Single-residue replacements in a minibinder against a Clostridium MarR family protein

The starting design is a helical minibinder of 75 residues, modelled with its first and fourth helices lying against a largely helical surface of a MarR family protein from Clostridium. All structures and binding outcomes described here come from prediction, and none has been measured.

Target sequence: MIENNKVEYTESEYIEKLVSLFRALQKNFSDYFVEKTEQFGFSGSQLFSILAIYKNPEINIQELSKLLNLSKSTVSGIVDRLVDQGVIIREIPEENRRTVKLSLSQDFSKKFNVVEIRNEFFADIAKNASIDDLKEVVRGLEKFQELIDKSKK

Starting design: MSGLTEKQLDRLERQFPQAIKDADEALKKGEIPKWAEEEGIDKEEFLEKGKSREYIMTRAFVYAFQNLIFNPDQE

In silico complex, binder last:
Amino acid sequence: MIENNKVEYTESEYIEKLVSLFRALQKNFSDYFVEKTEQFGFSGSQLFSILAIYKNPEINIQELSKLLNLSKSTVSGIVDRLVDQGVIIREIPEENRRTVKLSLSQDFSKKFNVVEIRNEFFADIAKNASIDDLKEVVRGLEKFQELIDKSKK
Amino acid sequence: MSGLTEKQLDRLERQFPQAIKDADEALKKGEIPKWAEEEGIDKEEFLEKGKSREYIMTRAFVYAFQNLIFNPDQE
């Protein structure tokens, strides 16, 4: 077994470091995202419900229950809380009053933007970085993207 | 306005339920899903916290969302 100096890595050691760094970055972002969404008072089941309703306006409790793999009573409780928070609007169609349809409120849509959470993550990192630090990171990522593009041939 | 394109929402709607299904199947065997290993989540931590449905759904959502953000086709 060959011991490496601090400054010198083999190809396999660089590969291991790249994997470790990407795993750490993914975990750091996921932890940041979870923390930010919890500050707004949302659980994972609420988040999925919100996005499912956004993607499928007029989805009903039965359909949402199947997507969440939760009982209708549990899902109804989630929906009740989201309605109370002003996130979801319940509508009862005049032609079929047994079918409750769900949609997102406009007020909530203006308050919640998952892209802004991503941008805040990077802005928080940049807050404590010099422009030279950012240049170094960007150049490294650009090289990595170039290598990825070459490998797709 | 979620900030996601229609194509990104389509991918999330497919990937998120699949991630939950993969987690459910792995947990029945006393294992963790491959996507949790790929995110570097500790096996013992996932098995303990994965007793909570909310934990599974939150981690699956973040996994599917990260696939959208860190895909080479970002804008």

In the binder's first helix, Leu9 rests on target Tyr54 and Lys55, Asp10 and Glu13 form salt bridges with that lysine, and Phe16 and Pro17 meet target Phe48. In the fourth helix, binder Glu54 hydrogen bonds to target Ser45, while binder Phe61, Val62, Phe65, Ile69 and Phe70 cover a hydrophobic surface that includes target Phe29 and Phe33. Leu4, in the binder's N-terminal loop, touches target Val114.

The first step is E13V, in the first helix, and the predicted strength of binding grows greatly. The glutamate paired with target Lys55 and hydrogen bonded to target Asn56, whereas valine packs against target Leu51, Tyr54 and Lys55. Binder Asp10 also trades its salt bridge for a hydrogen bond to target Tyr54, and binder Leu4 gains contact with target Ser109 and Phe112. Covering this nonpolar patch appears to be worth more than the charge pairs, which must compete with water. Val13 is carried forward.

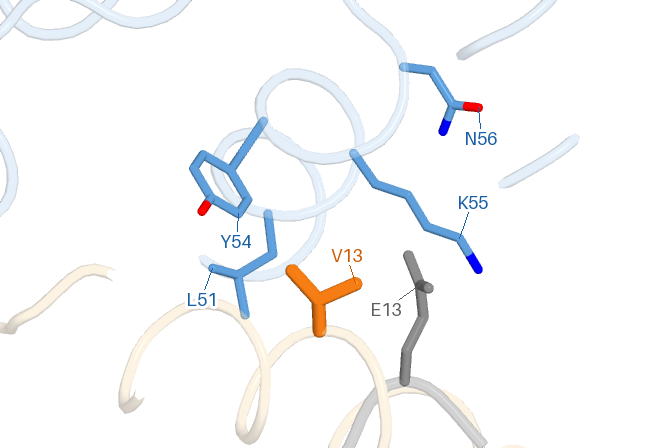
E13V, with the old side chain in gray, the new one in orange, and target Leu51, Tyr54, Lys55 and Asn56 in blue. Dashes in these pictures mark polar contacts in a single prediction; the description keeps to bonds found in a majority of the models.

The predicted affinity of the P17F variant, set against the best design so far, comes out far ahead. One turn along from binder Val13, proline touched only target Phe48, while phenylalanine reaches target Phe48, Leu51, Ala52 and Lys55. Elsewhere, binder Phe61 gains target Phe108 and binder Phe16 loses target Leu47. The ring probably fills hydrophobic space that proline left open, and removing a proline may also ease the helix. Phe17 is kept.

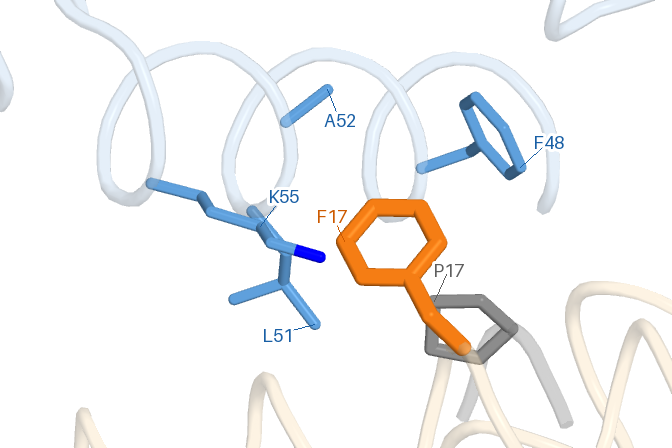
P17F beside target Phe48, Leu51, Ala52 and Lys55.

Prediction places Q66I, in the fourth helix, about level with the best design so far. At this stage the glutamine lies against target Phe33. Isoleucine adds target Phe29 and Ser30, but binder Phe61 loses target Phe108. The wider local contact brings no evident net benefit, and Gln66 stays.

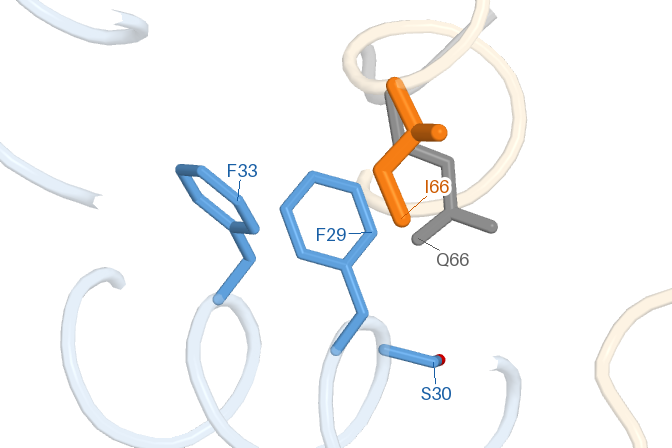
Q66I with target Phe29, Ser30 and Phe33.

With S2I, in the N-terminal loop, predicted affinity is compromised. Serine only grazes target Asn113, whereas the isoleucine backbone makes a hydrogen bond to it. That contact does not explain the decline, although an exposed hydrophobic side chain could carry a cost. Ser2 is retained.

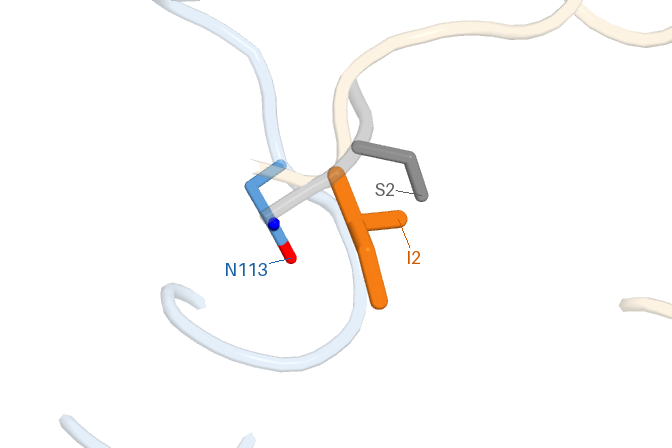
S2I next to target Asn113.

The binder with L9S, in the first helix, is predicted to underperform the best design so far by a wide margin. Serine still touches target Tyr54, but the neighboring loop rearranges. Binder Leu4 loses its packing and backbone hydrogen bond with target Ser109, and binder Ser2 bonds there instead. The bulk of Leu9 may both cover the tyrosine and position the loop, and the leucine stays.

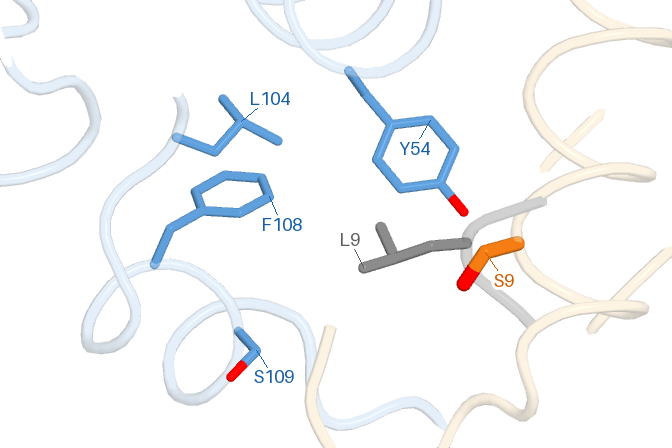
L9S among target Tyr54, Leu104, Phe108 and Ser109.

For the E39L variant, altered in the second helix, the computed strength of binding grows. Leucine preserves the backbone hydrogen bond with target Lys27 and the packing against target Ser30, and its backbone now supplies the hydrogen bond to that serine. Binder Arg59 also ceases to sit close to the like charge of target Lys27, while binder Met57 loses target Ser45 and binder Thr58 loses a hydrogen bond to target Gly44. Relief of that repulsion may contribute to the gain. Leu39 is carried forward with Val13 and Phe17.

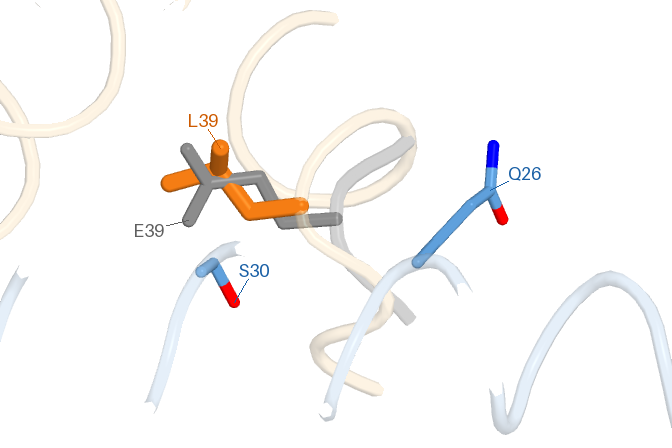
E39L with target Gln26 and Ser30.

The modelled affinity of the neighboring E38L variant comes out about even with the best design so far. Either side chain only brushes target Gln26, so leucine has little surface to bury. The contacts with target Gly44 and Ser45 lost in the previous step return without apparent benefit, and Glu38 remains.

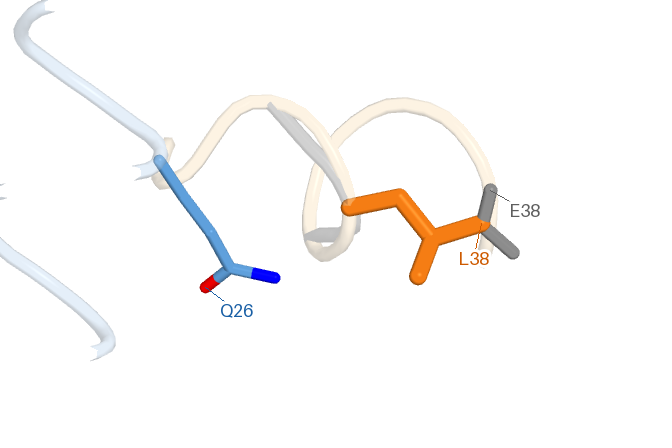
E38L beside target Gln26.

The calculation places F17L below the best design so far. Leucine maintains contact with target Phe48 and Lys55 but gives up target Leu51 and Ala52. Since leucine is hydrophobic and well suited to a helix, the advantage of phenylalanine seems to lie in the reach and shape of its ring. Phe17 stays.

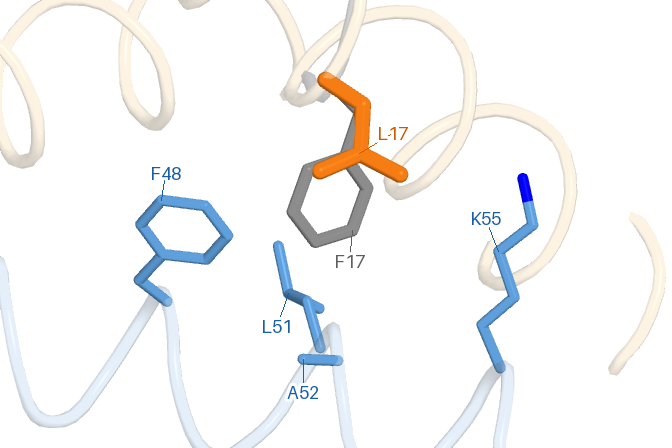
F17L with target Phe48, Leu51, Ala52 and Lys55.

Expected affinity is reduced by V62I, in the fourth helix. Both residues sit against target Ser30, Phe33 and Val34, so the additional carbon finds no new partner, and binder Leu4 loses contact with target Phe108. Valine may already fill the available space, with a larger residue shifting the fit. Val62 is retained.

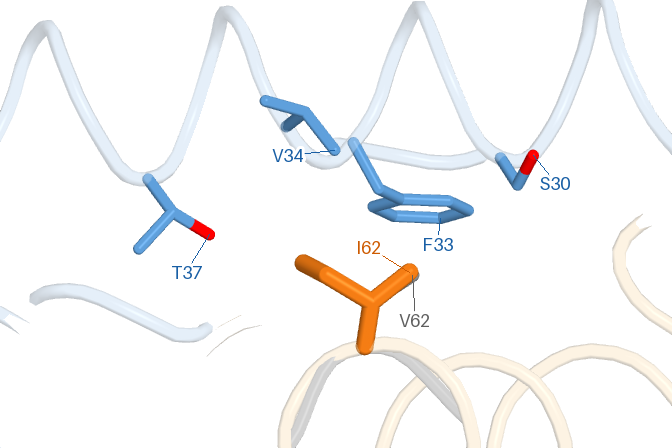
V62I against target Ser30, Phe33, Val34 and Thr37.

The binder with L9A is predicted to fall far short of the best design so far. Alanine still meets target Tyr54, but binder Leu4 loses its packing against target Phe108 and Ser109 and its backbone bond to the latter. Alanine is nonpolar and favors helices, so its resemblance to serine here points to lost side-chain volume as the shared cause. Leu9 is again kept.

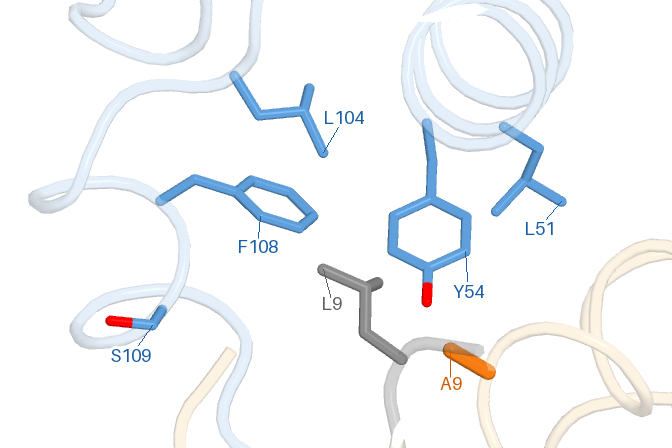
L9A among target Leu51, Tyr54, Leu104, Phe108 and Ser109.

For Q8N, in the first helix, the predicted strength of binding shrinks. Glutamine makes marginal contact with target Val114, and the shorter asparagine has no consistent target partner. So small a change hardly accounts for the result, and asparagine's weaker preference for helices may matter more. Gln8 remains.

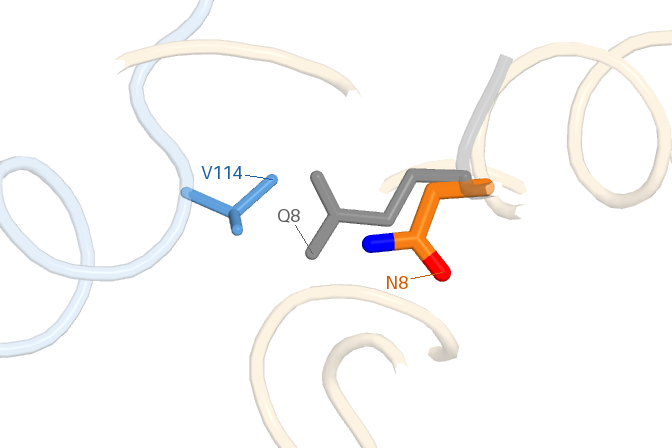
Q8N near target Val114.

Set against the best design so far, the computed affinity of E6M comes out roughly even. At this position early in the first helix, glutamate and methionine both merely skim target Tyr54, suggesting that neither charge nor hydrophobicity has much to act on. The replacement is not adopted.

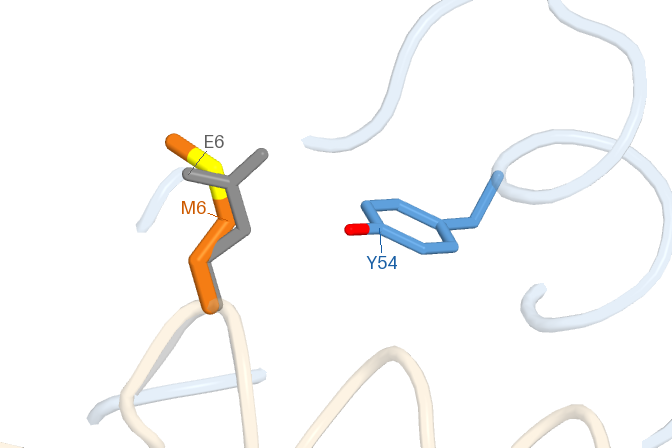
E6M beside target Tyr54.

Modelling puts T58V, in the fourth helix, about level with the best design so far. Threonine lightly touches target Val34, Thr37, Ser43 and Gly44, while the similarly shaped valine settles against target Val34. Exchanging a hydroxyl for a methyl group apparently adds too little to matter, and Thr58 stays.

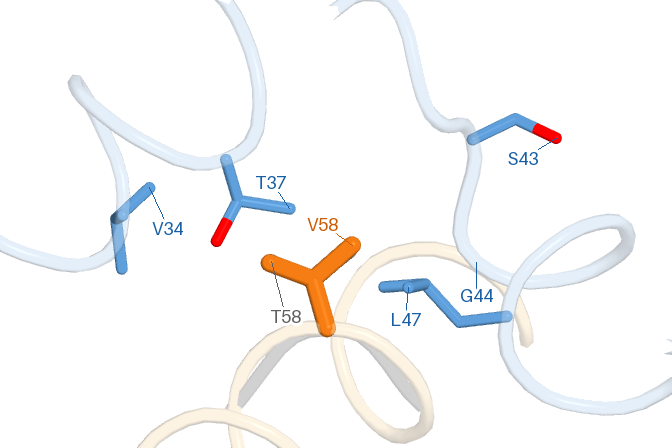
T58V with target Val34, Thr37, Ser43, Gly44 and Leu47.

With S2T, predicted affinity is essentially unaltered. Threonine, like serine, makes only glancing contact with target Asn113. Taken with the isoleucine result, this suggests that the loop position is better served by a small polar residue. Ser2 remains.

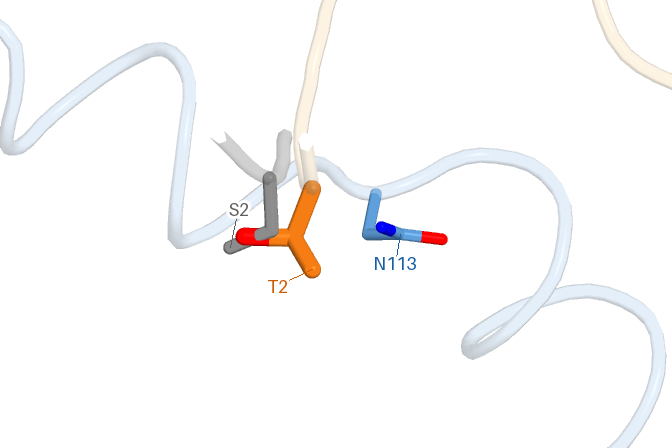
S2T next to target Asn113.

The binder with D10N, in the first helix, is expected to roughly match the best design so far. Aspartate both packs against target Tyr54 and hydrogen bonds to it, and asparagine keeps just the hydrogen bond. The negative charge thus seems dispensable, consistent with the earlier loss of its salt bridge. Asp10 is left in place.

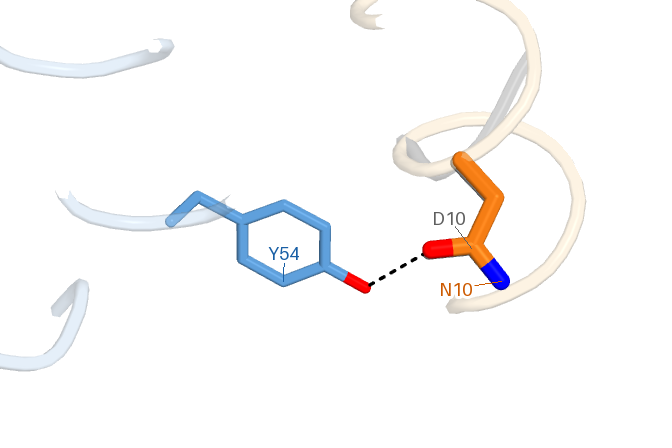
D10N with target Tyr54.

For the E38R variant, the modelled strength of binding persists at about the same level. Arginine, like glutamate, scarcely reaches target Gln26. Acidic, hydrophobic and basic residues all fare similarly here, as would be expected at the rim of an interface. Glu38 is kept.

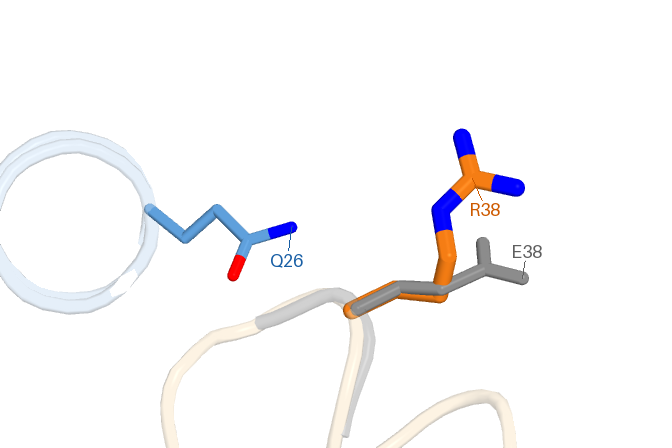
E38R beside target Gln26.

The predicted affinity of L4W, in the N-terminal loop, comes out far behind that of the best design so far. Leucine nestles against target Phe108, Ser109 and Phe112, with a hydrogen bond between its backbone and that of the serine. Tryptophan loses this bond and target Phe108, instead touching target Ser109, Phe112 and Val114 and bonding to the backbone of target Phe112. The large indole probably cannot fit where leucine sits and displaces the loop. Leu4 stays.

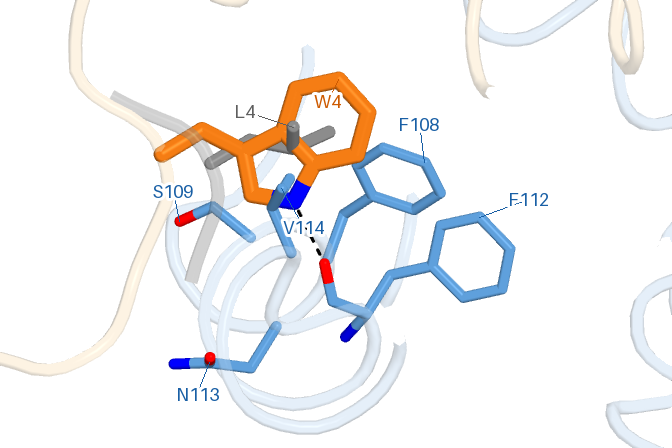
L4W among target Phe108, Ser109, Phe112, Asn113 and Val114.

Prediction places M57Y, in the fourth helix, about level with the best design so far. Tyrosine contacts target Gly44, Phe48 and Leu68, as methionine does. Binder Ile20 gains target Phe48 and binder Phe70 gains target Phe122, without evident effect. The site seems to accept either a flexible chain or a ring, and Met57 is retained.

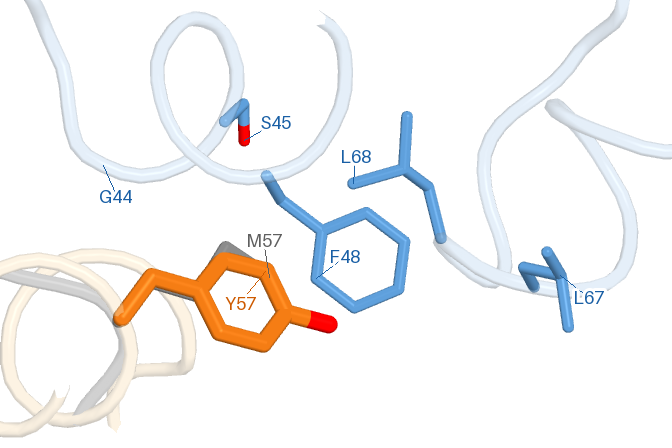
M57Y with target Gly44, Ser45, Phe48, Leu67 and Leu68.

The best design overall combines E13V, P17F and E39L. It is predicted to bind far better than the starting design, and its interface is modelled with confidence.

Final design: MSGLTEKQLDRLVRQFFQAIKDADEALKKGEIPKWAEELGIDKEEFLEKGKSREYIMTRAFVYAFQNLIFNPDQE

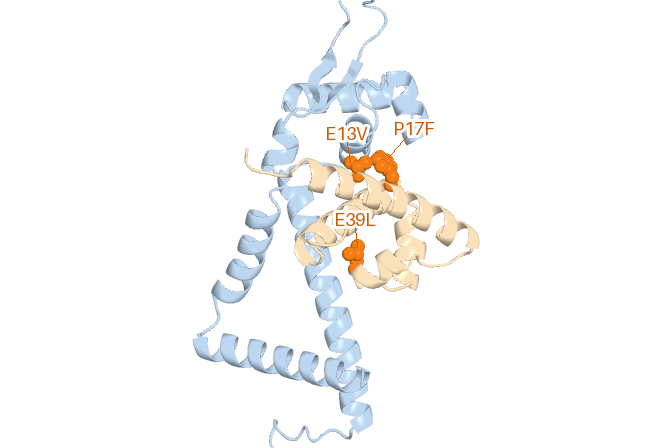
The whole final complex, with the target in pale blue, the binder in pale orange, and the side chains that differ from the start as orange spheres.

The predictions favor a binder that covers the target helix bearing Phe48, Leu51, Ala52, Tyr54 and Lys55 with well-fitted hydrophobic side chains. Valine is preferred to glutamate at binder position 13, even at the cost of salt bridges, and phenylalanine to proline or leucine at position 17. They also favor leucine at binder positions 4 and 9, which appear to anchor the N-terminal loop together: every large predicted loss coincides with breaking the backbone bond between binder residue 4 and target Ser109. Near target Ser30, the preferences are leucine over glutamate at binder position 39 and valine over isoleucine at position 62.

The rest of the modelled interface relies largely on binder Phe16, Phe61, Phe65, Ile69 and Phe70 for hydrophobic packing, binder Glu54 for hydrogen bonds to target Gly44 and Ser45, and binder Glu45 for a salt bridge with target Lys27, although no step tests these residues. Binder positions 6, 10, 38, 57, 58 and 66 tolerate the replacements tried without clear gain. The changes to the binder that the predictions disfavor are smaller side chains at positions 9 and 17, larger ones at positions 4 and 62, isoleucine at position 2 and asparagine at position 8.